Student: The target is a putative dynein light chain from Plasmodium: MNADNFSLNLKKHMQSLLIRRSDIPYYNQNNIVDIITGVLDKYTDANTNDINVENAIKNIKEILDKTFGTGWICLIGESFSFNISAKENSFLFCFYQGYLAIVVYKC

The starting design is a minibinder: SPLLKVKYGLPPKLGSKLYLAMTNPEGLRLFSHATFIAEGVYDLKAAEENESVPISKENVQVIIDRYKEILGPDVEIRFIN

This is the structural model for those sequences.
Amino acid sequence: MNADNFSLNLKKHMQSLLIRRSDIPYYNQNNIVDIITGVLDKYTDANTNDINVENAIKNIKEILDKTFGTGWICLIGESFSFNISAKENSFLFCFYQGYLAIVVYKC
Amino acid sequence: SPLLKVKYGLPPKLGSKLYLAMTNPEGLRLFSHATFIAEGVYDLKAAEENESVPISKENVQVIIDRYKEILGPDVEIRFIN
């Protein structure tokens, strides 16, 4: 693997979603992770790596509401603090590209 | 109904943006409040309950103002309907 391919592979790997905390049941967790990752990938410019977070969060919420019932709350940002009371089995806290925090839950 | 309670804070980053997507304004009461994190602490036991406020259309400016106190005047909080 030459240096250019190595850098590209690292970049693709860093686009992986890393779970920080989840109580989502195993039978739904991969699907929700795939939704979040897929939408963020869609709204990430491949050349600049800029992320259109506003459109991404809209699309994530729409898909979650349609797929798993209404009432999903989504937070995306680099720096914030939260005190959340979530319905059990609905909370996911993860990172995209190692820096962008995502929280989704129902209440 | 059983609830999961989670407190967590990310390190401060000046000028960062927070995006929130929710359909029902009443759900804002259950949404996270402006709780700051000093020096990357994950345990927010020192954050008093009175430092968290319910988020509502009436209280959203309080949340913004509190985040600006912690993260600086250039911070943005954007609510996505």
């Amino acid at each position: 693997m030459n240096a250019d391919n190595f850098s590209l592979n690292l970049k693709k790997h860093m686009q992986s979603l890393l779970i920080r905390r989840s109580d989502i049941p195993y039978y739904n967790q991969n699907n929700i992770v795939d939704i979040i990752t897929g939408v963020l990938d869609k709204y990430t410019d491949a050349n600049t790596n800029d992320i259109n977070v506003e459109n991404a969060i809209k699309n994530i919420k729409e898909i979650l509401d349609k797929t798993f019932g209404t009432g999903w709350i989504c937070l995306i940002g680099e720096s914030f603090s939260f005190n959340i009371s979530a319905k059990e089995n609905s909370f996911l806290f993860c990172f995209y590209q190692g820096y962008l925090a995502i929280v989704v839950y129902k209440c | 109904s059983p609830l999961l309670k989670v407190k967590y804070g990310l390190p401060p980053k000046l000028g960062s943006k927070l995006y929130l997507a929710m359909t029902n304004p009443e759900g804002l009461r259950l949404f996270s409040h402006a709780t700051f994190i000093a020096e990357g602490v994950y345990d927010l036991k020192a954050a008093e309950e009175n430092e968290s406020v319910p988020i509502s259309k009436e209280n959203v400016q309080v949340i913004i103002d509190r985040y600006k106190e912690i993260l600086g005047p250039d911070v943005e909080i954007r609510f996505i309907n």

The structures and binding effects here are all computed, not measured.

The first trial is K17Q, in the binder's second strand, where the lysine only grazes the target's I76, G77 and E78. Is the variant predicted to weaken or strengthen the association?

Tutor: To weaken it greatly, leaving no reliable bound arrangement, so the starting design stays the incumbent. Losing a positive charge near the target's acidic E78 may matter, but such faint contacts don't explain so large an effect.

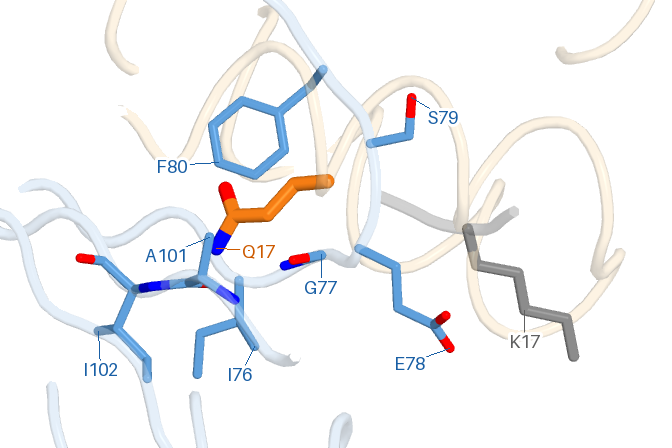
K17Q, overlaid on the earlier pose near the target's I76, G77 and E78, with the old side chain gray, the new one orange and target residues blue. Dashes in these pictures mark polar contacts in a single prediction; the text goes by what most predictions agree on, which may be fewer bonds.

Student: Binder A21, in the same strand, rests against the target's I57 and K61 and makes a backbone hydrogen bond with C74. Tighter or looser predicted binding after A21I?

Tutor: Looser. Isoleucine keeps those contacts and adds side-chain contact with the target's K58 and C74, but the binder shifts. The space between the target's helix and strand probably suits a small residue.

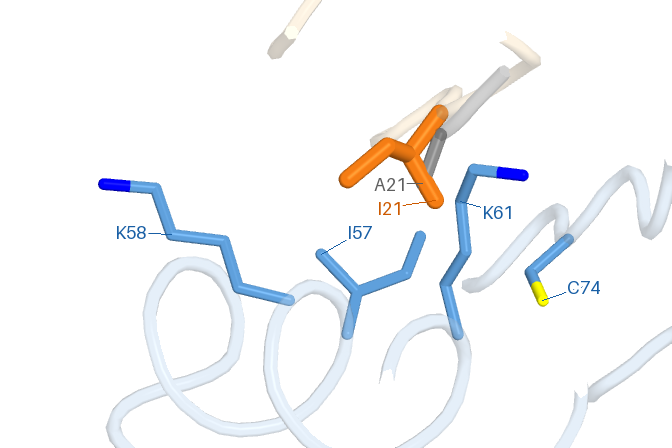
A21I beside the target's I57, K58, K61 and C74.

Student: Binder L4, in the first strand, lies against the target's D23 and F91 and bonds to A86 through the backbone. Loop residue I80 meets the target's E54, I57 and K58. Does L4D/I80F give the target a stronger predicted partner than the incumbent?

Tutor: No, a much weaker one, with no dependable pose. Aspartate would bring negative charge to the target's D23 and remove nonpolar contact with F91, while phenylalanine might crowd the helix. Either could be responsible.

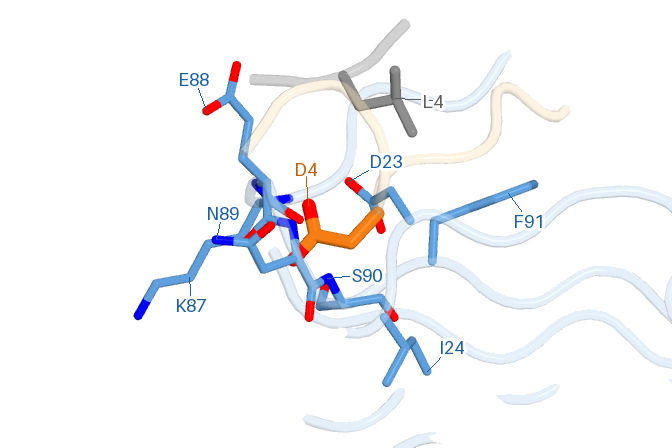
L4D, overlaid on the earlier pose near the target's D23, E88 and F91.

Student: Binder S32, in the third strand, has no consistent contact with the target. Does S32A weaken or strengthen the modelled association?

Tutor: It strengthens it greatly and becomes the incumbent. Alanine makes no steady contact either, but the pose moves. Binder R29 now lies against the target's K61 and forms a salt bridge with D65, while binder Y19 trades contact with I57 for I76. Binder Y8 loses its hydrogen bond to the target's R20, and M22 its packing against I73. The benefit seems indirect, perhaps through how the binder's own sheet settles.

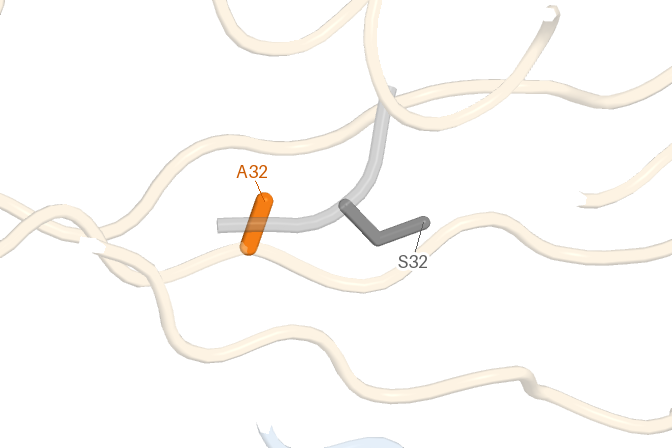
S32A, with the old binder overlaid on the new pose and no target residue near enough to draw.

Student: In the binder's first strand, L3 only brushes the target's S85 through E88. Y8 sits against the target's F82 and F93, with a backbone hydrogen bond to F82. Tighter or looser in the prediction after L3K/Y8M?

Tutor: Tighter, and both substitutions join S32A in the incumbent. K3 settles against the target's A86. M8 keeps the tyrosine's contacts and also reaches R20 and R21, although binder V6 and L10 lose some packing. Flexible methionine may fit this aromatic patch well, and lysine may suit the neighborhood of acidic E88, but the credit can't be divided.

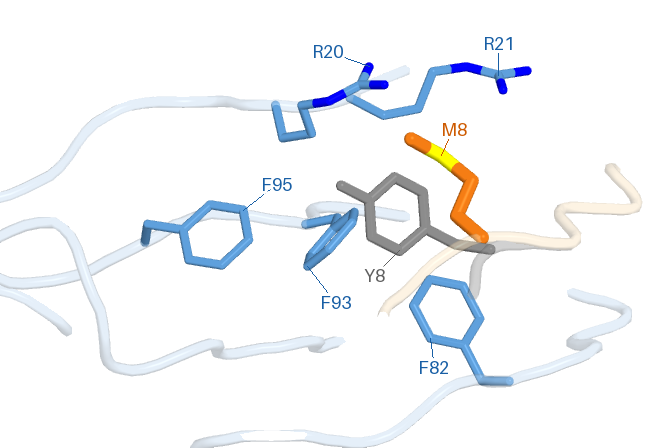
Y8M among the target's R20, R21, F82, F93 and F95.

Student: Binder K5, also in the first strand, has only marginal contact with the target's I84 and S85. Is K5L predicted to make a stronger partner?

Tutor: No, a far weaker one. Leucine leans on the target's S85, but the pose shifts. Binder V6 and L10 gain some packing, while L10 loses its backbone bond to the target's S81, L18 leaves L75 and R29 leaves K61. Position 5 probably faces solvent, where lysine is more at home than a greasy side chain.

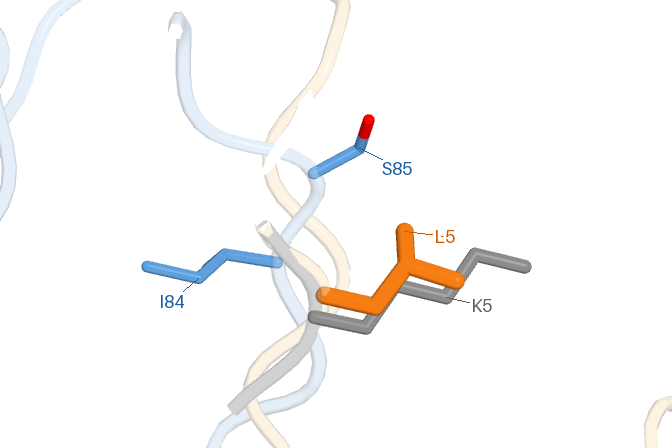
K5L next to the target's I84 and S85.

Student: Binder Y19, in the second strand, covers the target's V53 and E54 and bonds to the backbone of I76. Does Y19E weaken or strengthen the computed association?

Tutor: It weakens it severely, and no convincing complex emerges. Glutamate likely fails on two counts: it removes the ring that covers the target's V53, and it brings a like charge toward E54.

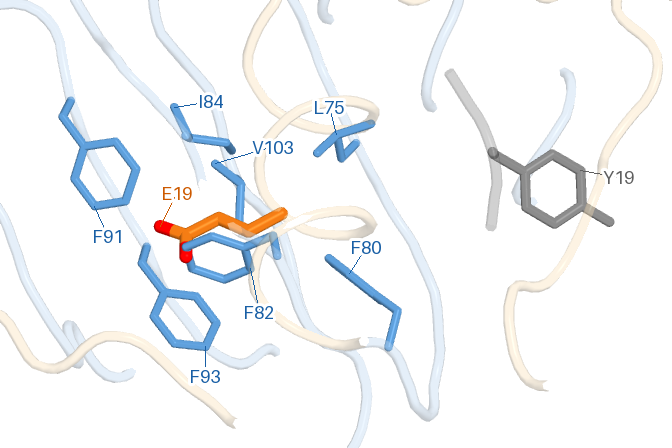
Y19E, overlaid on the earlier pose, with target residues including L75, F80, F82 and I84.

Student: Binder M8 contacts the target's R20, R21, F82 and F93, and loop residue L10 makes backbone hydrogen bonds with F80 and S81. Tighter or looser predicted binding after M8Y/L10V?

Tutor: Neither, really, so the incumbent stays. Tyrosine keeps all but the R21 contact. Valine touches the target's S79 and retains the bond to F80, but loses the one to S81. Binder K13 replaces P11 in hydrogen bonding to S79. Position 8 seems to accept either large side chain, though the two substitutions could offset each other.

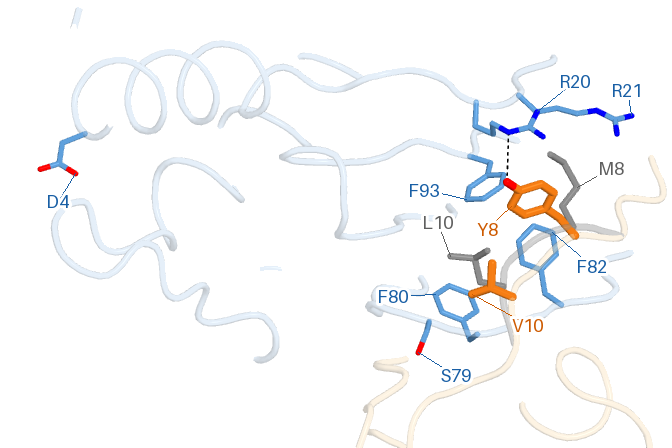
M8Y/L10V with the target's R20, R21, S79, F80, F82 and F93.

Student: Binder K7, in the first strand, rests on the target's N83. Does K7R give a stronger partner in the model?

Tutor: No, an equivalent one, and it isn't kept. Arginine only skims the target's F82 and N83. That suggests the lysine's packing contributes little, and either long, positive side chain will do.

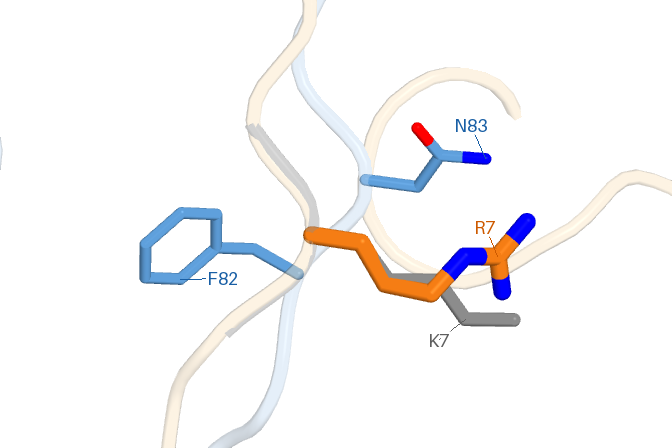
K7R near the target's F82 and N83.

Student: Binder K5 sits just within reach of the target's I84 and S85, and L20, in the second strand, presses against L75. Is K5M/L20Q expected to weaken or strengthen the association?

Tutor: To weaken it sharply, with no trustworthy pose. Glutamine puts a polar group against the target's nonpolar L75, which is plausibly costly. But methionine also removes the charge at position 5, as the unfavorable leucine did, so neither substitution can take the blame alone.

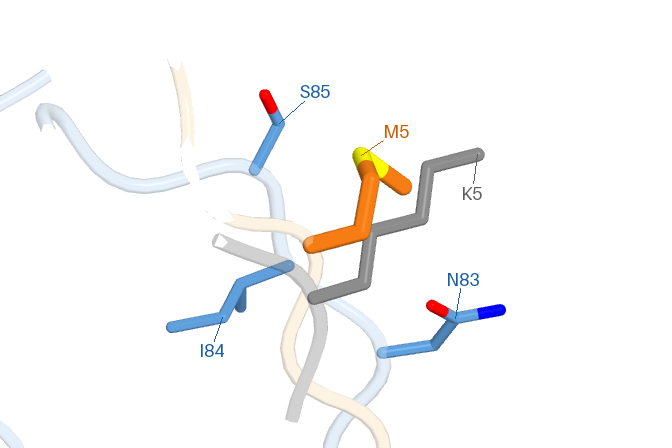
K5M beside the target's N83, I84 and S85.

Student: S1, at the binder's tip, makes no lasting contact with the target. Tighter or looser modelled binding after S1R?

Tutor: Neither, so serine stays. Arginine finds no steady partner either, presumably because the end of the chain is exposed and mobile.

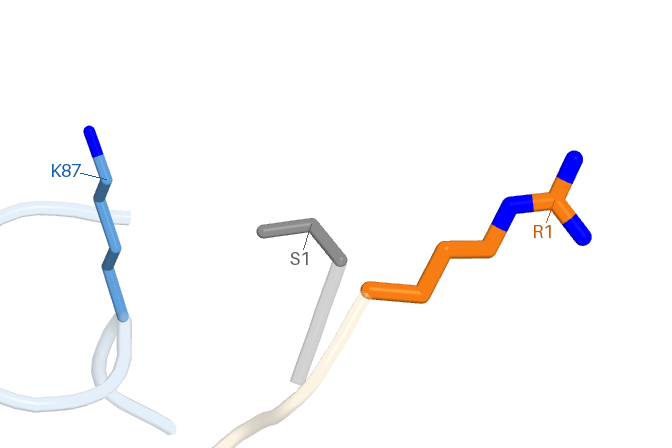
S1R near the target's K87.

Student: Binder F79, in the fifth strand, also lacks any regular target contact. Would F79L give a stronger predicted partner than the incumbent?

Tutor: No, a comparable one, and it is set aside. Leucine stays clear of the target too, and is probably hydrophobic enough to fill phenylalanine's role within the binder.

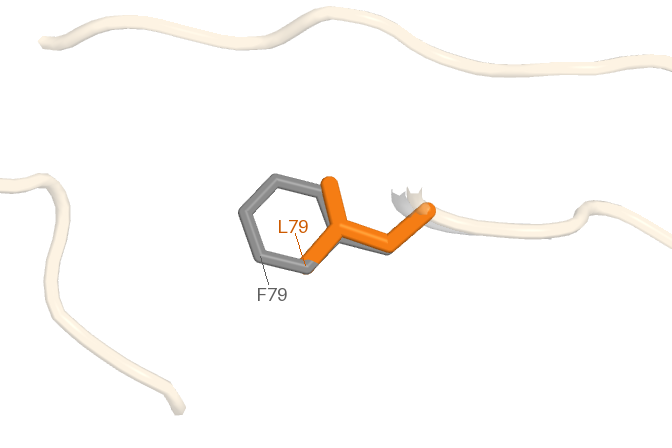
F79L, with no target residue close enough to appear.

Student: Binder K3 lies against the target's A86, and L20 against L75. Does K3S/L20D weaken or strengthen the predicted association?

Tutor: It weakens it greatly, leaving the binder without a credible placement. Burying aspartate against the target's L75 would be expensive, and serine may lose the A86 contact. Both polar replacements for L20 accompany a collapse, which points toward a hydrophobic requirement, though each comes with a second substitution.

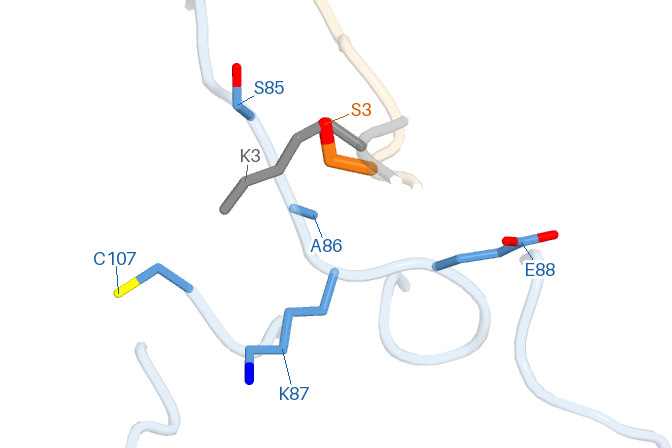
K3S near the target's S85, A86, K87 and E88.

Student: Binder R29, in the third strand, lies along the target's K61 and forms a salt bridge with D65. Tighter or looser computed binding after R29K?

Tutor: Neither, really, and arginine stays. Lysine keeps the K61 contact without the salt bridge. That ion pair therefore looks dispensable, even though it appeared with the large predicted gain from S32A.

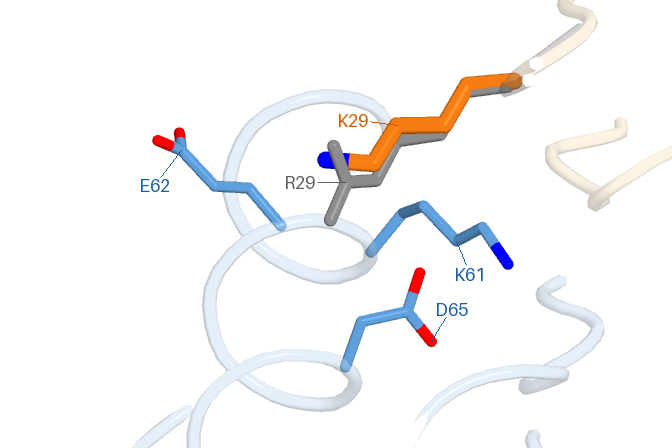
R29K beside the target's K61, E62 and D65.

Student: Binder Y19 meets the target's V53, E54 and I76, while R29 meets K61 and D65. Is Y19W/R29Y predicted to be a stronger partner?

Tutor: No, an equivalent one, so the incumbent holds. Tryptophan keeps the V53 contact and the backbone bond to I76, but lets go of E54. Y29 spreads over the target's K61, E62 and D65 and hydrogen bonds to D65. Given the glutamate result, position 19 seems to favor a large ring, while position 29 appears not to need a charge.

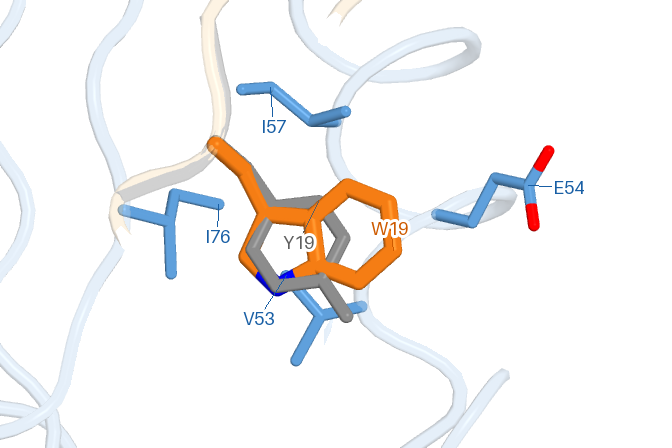
Y19W with the target's V53, E54, I57 and I76.

Student: Binder P2, just before the first strand, touches the target's E88 and makes a backbone hydrogen bond with it. Does P2K weaken or strengthen the modelled association?

Tutor: It does neither, and proline stays. Lysine keeps both contacts but forms no salt bridge with E88. The backbone probably does the work here.

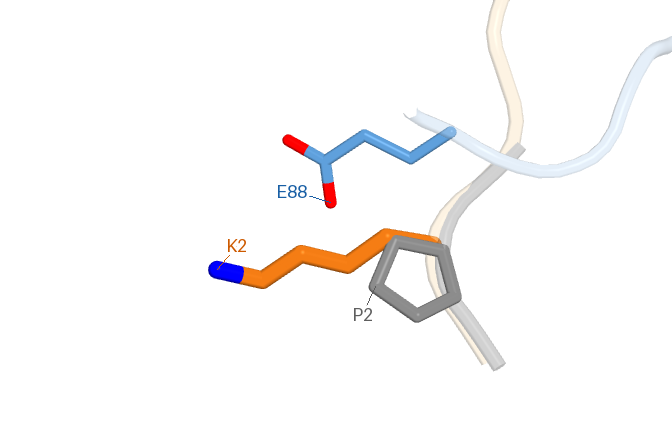
P2K next to the target's E88.

Student: Binder M22, in the second strand, is only lightly in touch with the target's K61, W72 and I73. Tighter or looser predicted binding after M22V?

Tutor: Neither, so methionine stays. Valine nestles against the target's I73, and binder F31 gains contact with K61. Such additions may simply be too peripheral to matter.

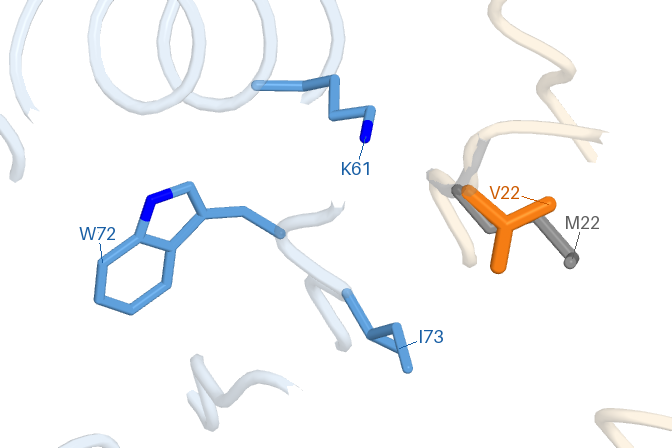
M22V near the target's K61, W72 and I73.

Student: Which design is best overall, and what does this target want?

Tutor: The best carries L3K/Y8M/S32A, with a confidently modelled interface and far stronger predicted binding than the start: SPKLKVKMGLPPKLGSKLYLAMTNPEGLRLFAHATFIAEGVYDLKAAEENESVPISKENVQVIIDRYKEILGPDVEIRFIN

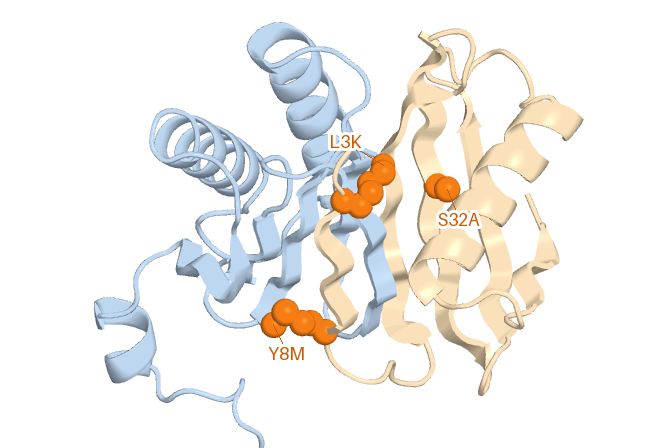
The final complex, with the target pale blue, the binder pale orange and side chains that differ from the start as orange spheres.

Tutor: The predictions favor two binder strands paired with the target's backbone: positions 2 to 10 along the target's E88 to F80, and positions 19 and 21 along I76 and C74.

The first strand appears to want nonpolar side chains at 4 and 6, against the target's F91, and methionine or tyrosine at 8, over F82 and F93. The second appears to want a hydrophobic residue at 20 against L75, an aromatic ring at 19 over V53, and a small residue at 21 beside I57 and K61. The evidence for 4, 8 and 20 comes from paired substitutions, and that for 6 from contacts alone. Binder L18 and I70, never varied, add further nonpolar contact with the target's L75.

The predictions also favor alanine at binder position 32 and lysines at 5 and 17, although these hardly touch the target, while the substitutions tried at 1, 2, 7, 22, 29 and 79 make little difference. They argue against acidic residues facing the target's E54 or D23, polar groups against L75, extra bulk at binder position 21 and leucine at 5.